# Side-chain replacements in an antibody Fv against ubiquitin

Target, ubiquitin: MYITVTVDMNRYSGKRFDLRLSDQYTAKKVIDLVWGIEKLEVPRRDGSWIRVQNKETHVYGSQILAERGVTNGDRLEIL

Starting Fv, with heavy chain (HC) and light chain (LC) each numbered sequentially: VH: QVQLVQSGAEVKKPGSSVKVSCKAFGGTLSELEISWVRQAPGQGLEWMGRIVSEVDFKNYAQKFQGRVTLIADKSTNTAYMELSSLRSEDTAVYYCAGVDIDSLYYSLRIWGQGTMVTVSS VL: DIQMTQSPSSLSASVGDRVTITCRASQGNTKNLAWYQQKPEKAPKSLIYAASNLRSGVPSRFSGSGSGTDFTLTISSLQPEDFATYYCQQYYGGRVTFGGGTKVEIK

Predicted starting complex, target first:
């Protein structure tokens, strides 16, 4: 299922933007897409960590967004 | 090898809109980021905006904000650029061009053949 | 927005000449810069990405250098097929900017 989430890049570019993604994506896939969209030259941090700000939970590595309770409207901070 | 094939030339009146299509062959649009670039006769290249169809991400050059709309239709493997409130200075060749979605470097590797849009009263 | 100043706007050269084209960005300190070749009535063709990396099939007489705000395209020994217009293009902050172009003409 496709969901719309807000990606918060406050630790990197400072930008915030919405993406429509598959809820079957892994945390790593989301981070790789964001790096590609922003063309960030800094290396990704190990572990592919995402904070789900509005739920105070995390999704990381190969964990699937839907299986970690990420749903439409969630706010994802890339760590 | 991915190819981008654009719609045919158009002649438009001032104040109207144009919608140029860009169909991908030999690959899926979801694997590409598409930029739209125009070139007025005898002039240089001018970037208009970009779209990442996989996640419906778009952004536009300031000059075109409010007049340009970028669309991707995954079901037809086609990207579109719609430019509204046309003026004579919008007369140009309009290109779609692609960057692989996973590339960290922004280089437009794949270009459509261009679509001539003529705006005349 | 980033402004790209490309120099010269045109030049005349002979086959065998060394040709140098420069681009200066108003902002940026990345190597996310590309070079394109465009012949009349044709779409541009990608030559170089990431400031210095040649695209597959591009002759080794083409080279790119630079970082930050100053970038250079060099053709070490100009060939007849190299008479064209060349554009630099920077990506910075989510935006794409082209230089004004350099027309390389036969002397």
């Amino acid at each position: 299922m496709y969901i719309t989430v807000t990606v918060d890049m406050n630790r990197y570019s400072g930008k915030r933007f919405d993406l429509r993604l598959s809820d079957q994506y892994t945390a790593k896939k989301v981070i790789d897409l964001v790096w590609g969209i922003e063309k960030l030259e800094v290396p990704r941090r190990d572990g592919s960590w995402i904070r789900v700000q509005n739920k105070e939970t995390h999704v990381y590595g190969s964990q699937i967004l839907a299986e970690r309770g990420v749903t439409n409207g969630d706010r994802l901070e890339i760590l | 090898q991915v190819q981008l094939v654009q719609s045919g030339a158009e002649v438009k009146k001032p104040g109207s809109s144009v919608k140029v299509s860009c169909k991908a062959f030999g690959g899926t649009l979801s694997e590409l980021e598409i930029s739209w670039v125009r070139q007025a006769p005898g002039q240089g290249l001018e970037w208009m905006g970009r779209i990442v169809s996989e996640v419906d991400f778009k952004n536009y050059a300031q000059k075109f904000q409010g007049r340009v709309t970028l669309i991707a239709d995954k079901s037809t493997n086609t990207a579109y650029m719609e430019l509204s409130s046309l003026r004579s200075e919008d007369t140009a060749v309009y290109y779609c061009a692609g960057v692989d979605i996973d590339s960290l470097y922004y280089s437009l590797r794949i270009w459509g053949q261009g679509t001539m849009v003529t705006v005349s009263s | 927005d980033i402004q790209m100043t490309q120099s010269p706007s045109s030049l005349s050269a002979s086959v065998g000449d060394r040709v140098t084209i420069t681009c200066r960005a108003s902002q940026g300190n990345t190597k996310n810069l590309a070079w394109y070749q465009q012949k009349p009535e044709k779409a541009p063709k990608s030559l170089i990405y990431a400031a210095s990396n040649l695209r597959s099939g591009v002759p080794s007489r083409f080279s790119g250098s630079g970082s930050g705000t100053d970038f250079t395209l060099t053709i070490s020994s100009l060939q007849p097929e190299d008479f064209a217009t060349y554009y630099c293009q920077q990506y910075y902050g989510g935006r794409v900017t082209f230089g004004g172009g350099t027309k390389v003409e036969i002397k």

Every structure and binding effect described here was predicted by computer, and none was measured.

## 1. HC S103A

HC S103A performed on a par with the starting design in silico. This CDR-H3 residue hydrogen-bonded to target K39 through its backbone, which alanine did equally well, so the hydroxyl appeared dispensable. The starting design remained the parent.

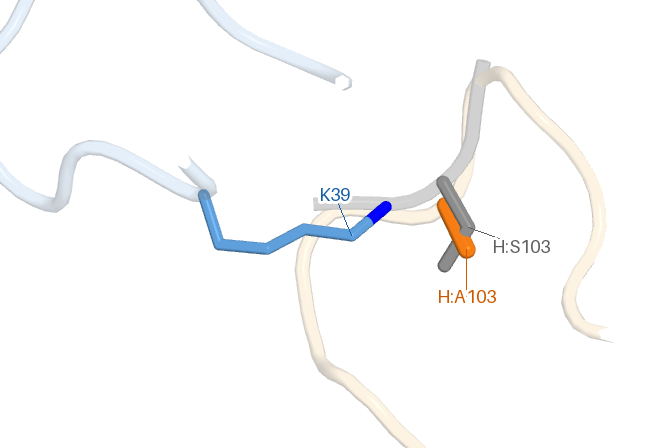
HC S103A beside target K39, with the old side chain gray, the new one orange and the target blue. Here and below, any dashes link polar atoms that lie close in one sampled model; the text follows the consensus of the predictions, so the two can differ.

## 2. HC Y106H + LC G93N

In silico, HC Y106H + LC G93N outperformed the parent by a wide margin and took its place. In CDR-L3, asparagine kept glycine's backbone hydrogen bond to target K15 and added another through its side chain. Histidine in CDR-H3 lay against target K39, as tyrosine had. K39 also gained a salt bridge with HC E33, although it came near the positive HC R50. The new polar pairings may explain the gain, but neither replacement could be credited alone.

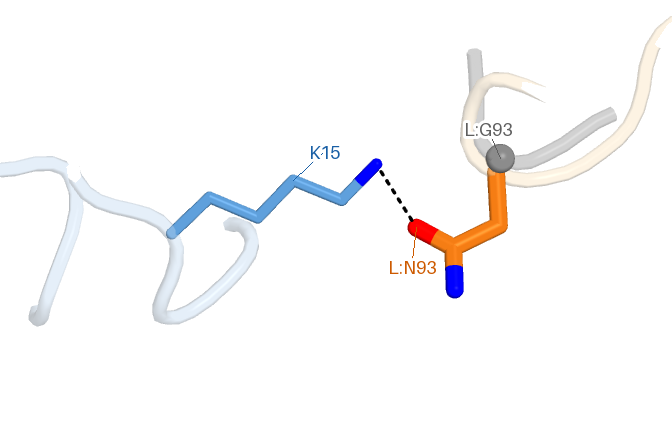
LC G93N with target K15.

## 3. HC D56E + HC H106Y

HC D56E + HC H106Y underperformed badly in silico and was dropped. In CDR-H2, aspartate had only grazed target R20, whereas the longer glutamate packed against it and formed a salt bridge. The restored tyrosine still rested on target K39. These contacts looked favorable and did not explain the decline.

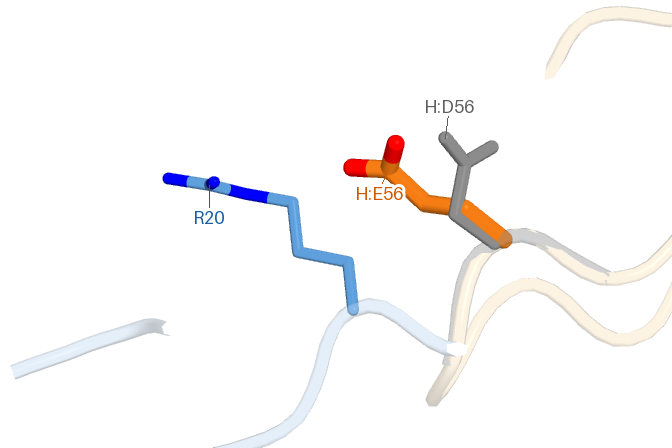
HC D56E with target R20.

## 4. HC F57K + LC Y91F

The parent far outperformed HC F57K + LC Y91F in silico. HC F57, in CDR-H2, had covered target F17, L19 and I37, bridging strand and helix. Lysine lost I37 and brought a charge to this hydrophobic patch, probably at a cost. In CDR-L3, phenylalanine kept tyrosine's contact with target K39 but lost both the packing and the hydrogen bond at E38. The HC E33 salt bridge to K39 also broke, while HC R50 gained one with target E38.

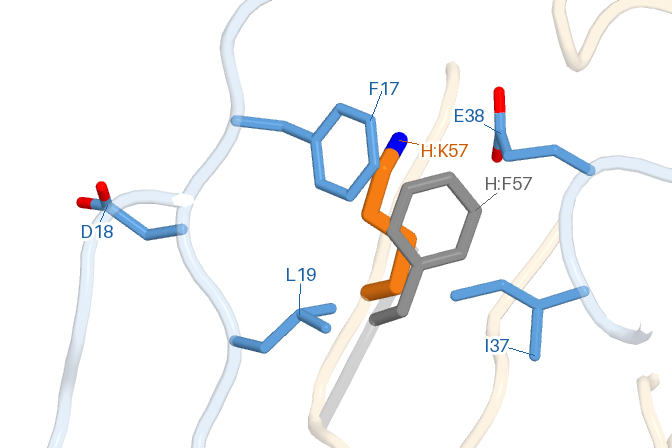
HC F57K among target F17, L19, I37 and E38.

## 5. HC E54I + HC V99L + LC G94M

HC E54I + HC V99L + LC G94M outperformed the parent in silico and was carried forward. In CDR-L3, glycine had scarcely reached target K15, but methionine spread across K15, F17 and E38. Isoleucine in CDR-H2 gave up glutamate's hydrogen bond to target Y25, and leucine in CDR-H3 made a faint new contact with target K39. HC V52 settled against target I37, while LC N93 lost its backbone bond to K15. The methionine's added packing was a plausible source of the gain, though it was not isolated.

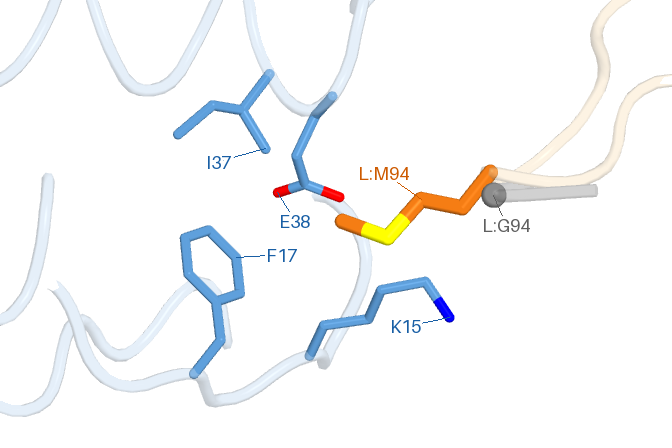
LC G94M among target K15, F17, I37 and E38.

## 6. LC T30D + LC N32D + LC Y91K

LC T30D + LC N32D + LC Y91K underperformed heavily in silico. In CDR-L1, T30 had hydrogen-bonded to target E41, and aspartate turned that pairing into a meeting of like charges. D32 added another acid nearby. K91 kept the bond to the target E38 backbone but lost packing on that residue, and placed a positive charge beside target K39. Repulsion at either site could have contributed, and the parent was retained.

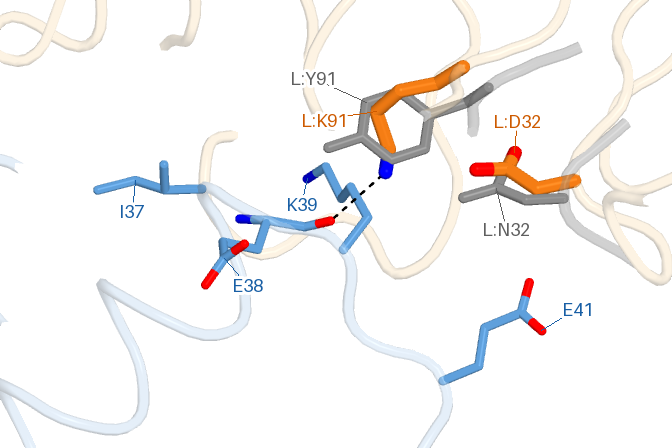
LC Y91K and LC N32D near target I37, E38, K39 and E41.

## 7. HC V55L + HC F57Y

With HC V55L + HC F57Y, the Fv greatly underperformed its parent in silico. Leucine preserved the CDR-H2 backbone hydrogen bond to the target strand at R20 and still touched L19, but exchanged valine's contact with L21 for L33 and I37. Tyrosine lost target F17, and HC V52 came off I37. Two slightly larger side chains may have disturbed a closely fitted patch.

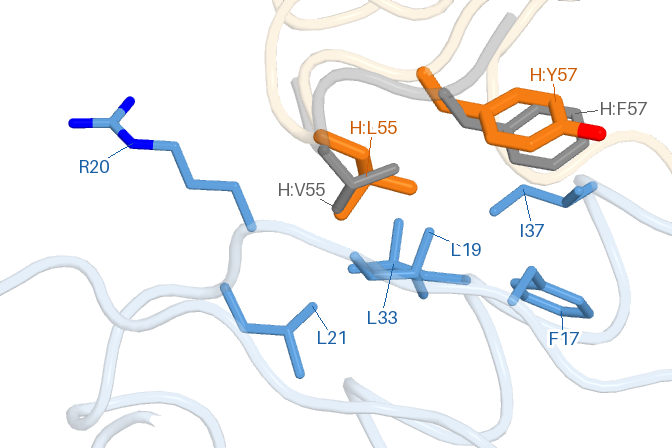
HC V55L and HC F57Y against target F17, L19, R20, L21, L33 and I37.

## 8. LC Y91H + LC N93D

LC Y91H + LC N93D roughly matched the parent in silico and was not adopted. Aspartate formed a salt bridge with target K15, which asparagine had only brushed in this parent. Histidine stayed on target K39 but surrendered tyrosine's contacts with E38, and LC M94 left target F17. The gain and the losses may have cancelled.

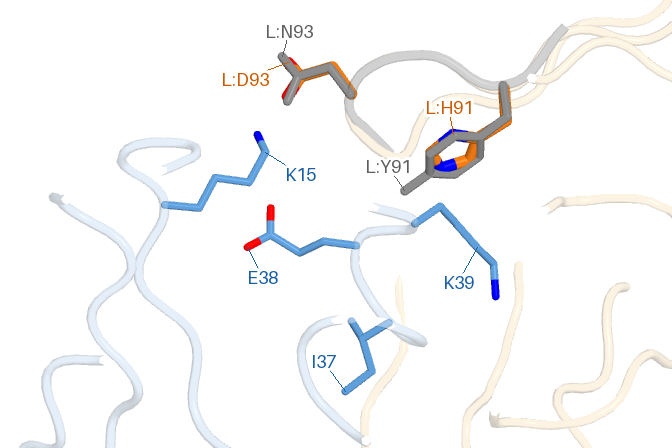
LC Y91H and LC N93D with target K15, I37, E38 and K39.

## 9. HC V55W + HC D56E

HC V55W + HC D56E underperformed severely in silico and was discarded. The prediction found no reliable placement for the Fv, so new contacts could not be read. Valine had sat against target L19 and L21 while its backbone paired with R20. An indole may be too large there, though the glutamate could also have contributed.

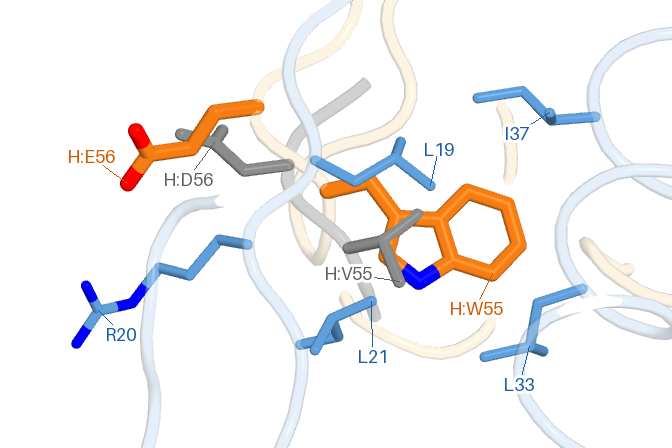
HC V55W and HC D56E with target L19, R20, L21, L33 and I37.

## 10. HC I101L

HC I101L alone underperformed by a large margin in silico, and isoleucine stayed. In CDR-H3 it had lightly touched the target helix at L33 and G36, whereas leucine made a backbone hydrogen bond to K39. The contacts hardly accounted for so large an effect, although beta-branching might help shape the loop.

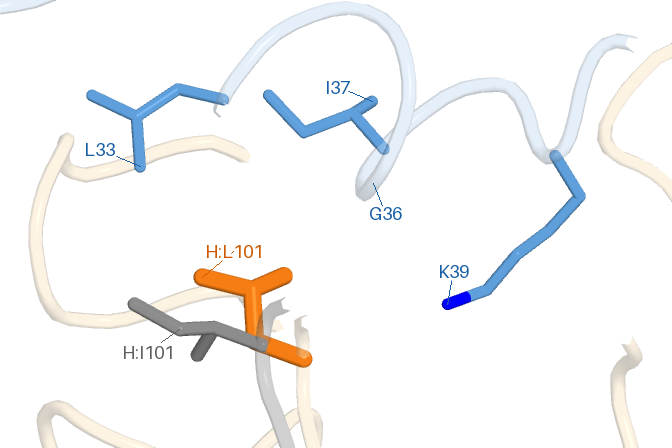
HC I101L near target L33, G36, I37 and K39.

## 11. LC N32S

The parent also far outperformed LC N32S in silico. Asparagine in CDR-L1 had skimmed target K39 and E41, and the shorter serine reached only E41. LC Y91 gained a hydrogen bond to the target I37 backbone. These small shifts left the size of the drop unexplained.

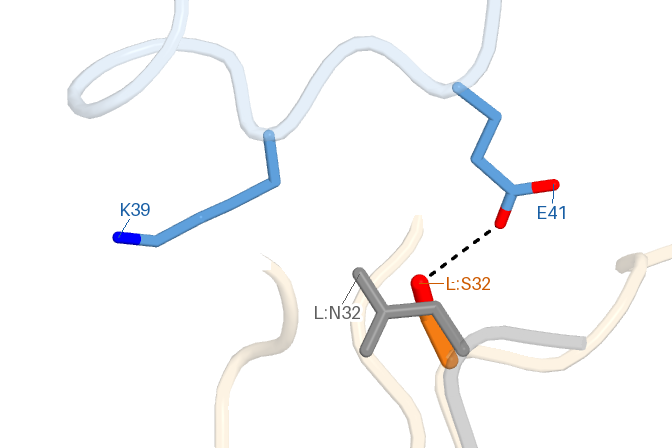
LC N32S beside target K39 and E41.

## 12. HC I54Y + LC Y91V

HC I54Y + LC Y91V underperformed sharply in silico and was set aside. Where isoleucine had made only glancing contacts, tyrosine packed against target Y25 and hydrogen-bonded to it. Valine kept target K39 but lost E38, and HC V52 again left target I37. The new Y25 contact apparently could not offset the losses along the helix.

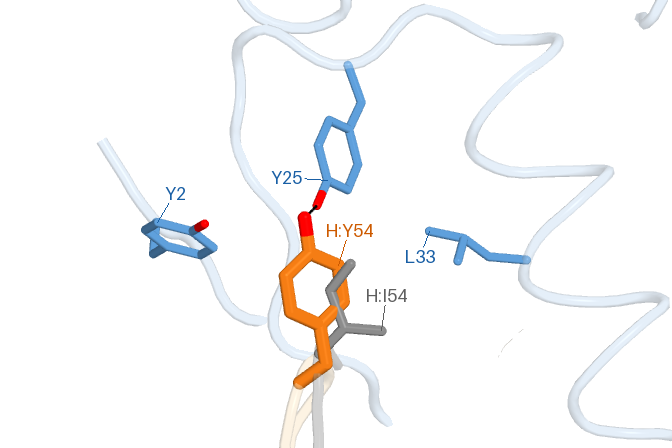
HC I54Y with target Y2, Y25 and L33.

## 13. LC Y91F

On its own, LC Y91F outperformed the parent in silico and succeeded it. The hydrogen bond to the target E38 backbone went with the hydroxyl, but this time the ring remained against both E38 and K39. Packing on their aliphatic portions seemed to matter more than the bond. This also pointed to HC F57K as the likelier liability in mutant 4, although that mutant had a different parent.

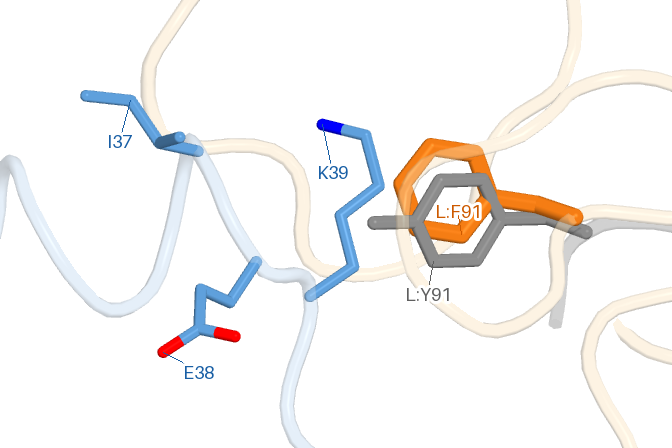
LC Y91F next to target I37, E38 and K39.

## 14. HC R50Y + LC N32D

In silico, HC R50Y + LC N32D fell far short of the parent, which was kept. No dependable binding mode emerged. Arginine in CDR-H2 had donated a hydrogen bond to the target I37 backbone near the end of the helix, where exposed carbonyls suit a positive group. That bond may have been worth the proximity to target K39, but the acid introduced near target E41 was also suspect.

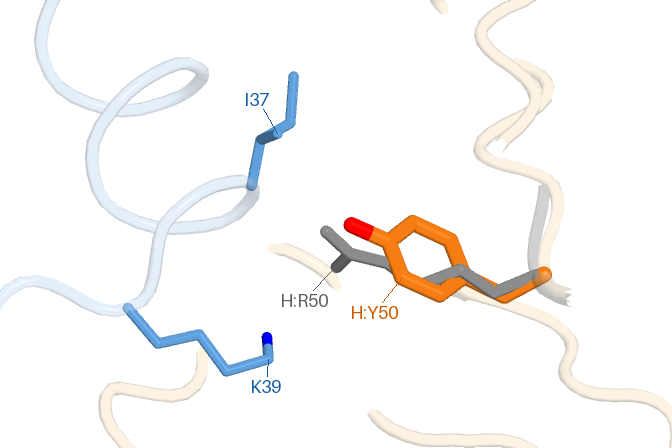
HC R50Y laid onto the parent's pose, with target I37 and K39.

## 15. HC F57L + LC T30S

HC F57L + LC T30S strongly underperformed in silico and was not kept. Leucine still touched target F17, L19 and I37, and serine preserved threonine's hydrogen bond to target E41. However, HC V52 lost I37 and HC E33 lost its salt bridge to target K39. The smaller side chains may have let the Fv shift.

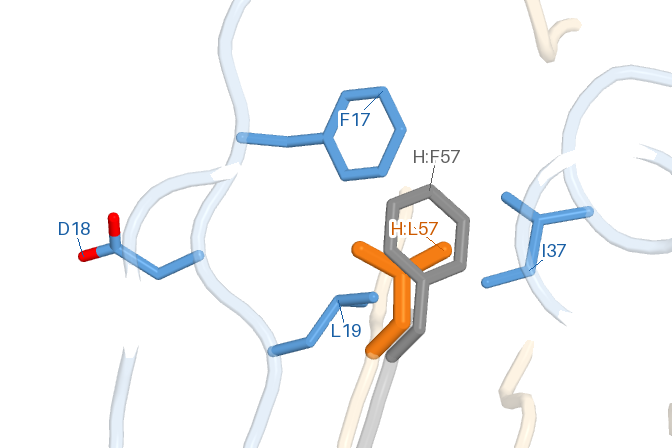
HC F57L against target F17, D18, L19 and I37.

## 16. HC F57W

HC F57W underperformed the parent in silico, so phenylalanine remained. Tryptophan covered the same target residues, F17, L19 and I37, and the contacts offered no clear explanation. The larger ring may simply have fitted less well.

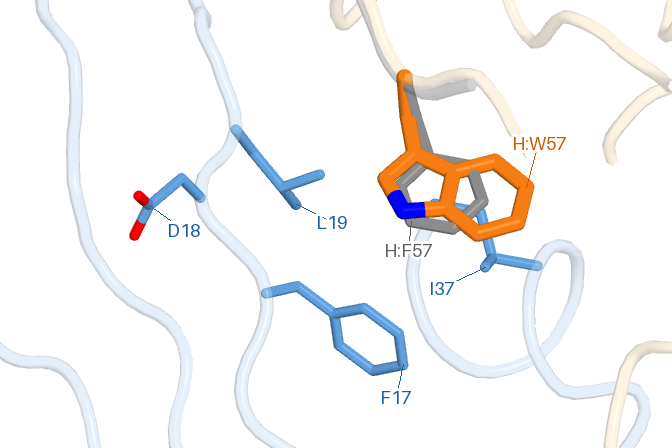
HC F57W against target F17, D18, L19 and I37.

## What the target wants from a binder

Mutant 13 was the best design, combining HC E54I + V99L + Y106H with LC Y91F + G93N + G94M. It far outperformed the starting Fv in silico, with a confidently predicted interface.

Final sequence: VH: QVQLVQSGAEVKKPGSSVKVSCKAFGGTLSELEISWVRQAPGQGLEWMGRIVSIVDFKNYAQKFQGRVTLIADKSTNTAYMELSSLRSEDTAVYYCAGLDIDSLYHSLRIWGQGTMVTVSS VL: DIQMTQSPSSLSASVGDRVTITCRASQGNTKNLAWYQQKPEKAPKSLIYAASNLRSGVPSRFSGSGSGTDFTLTISSLQPEDFATYYCQQFYNMRVTFGGGTKVEIK

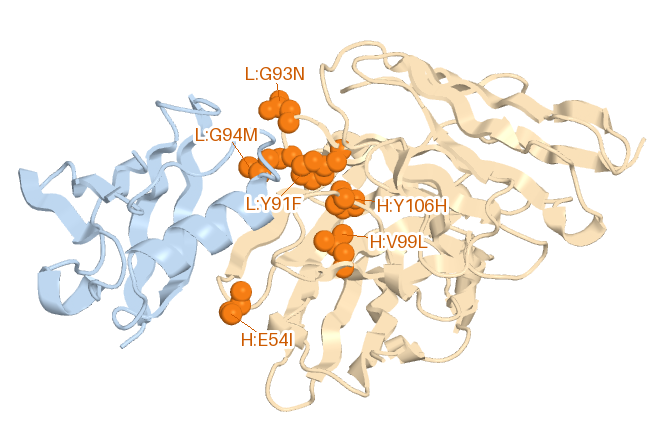
The final complex, with the target pale blue, the Fv pale orange and side chains that differ from the start as orange spheres.

The predictions favored closely sized hydrophobic side chains on target F17, L19, L21 and I37. HC V52, V55 and F57 supplied them, with V55 also pairing its backbone to target R20 and HC R50 bonding to the I37 backbone. HC L104 covered target W35.

Around target E38 and K39, they favored a plain aromatic ring at LC 91, with HC H106 alongside and the acidic HC E33 meeting the lysine's charge. Target K15 was served by polar LC N93 and flexible, nonpolar LC M94. Target E41 took hydrogen bonds from LC T30 and the LC K31 backbone.

The predictions argued against replacing HC F57, HC I101 or LC N32, even conservatively. Extra bulk at HC 55, acids near target E41 and lysine at LC 91 also looked unfavorable, though each was tried only in combination. An added salt bridge or hydrogen bond did not by itself ensure better predicted binding.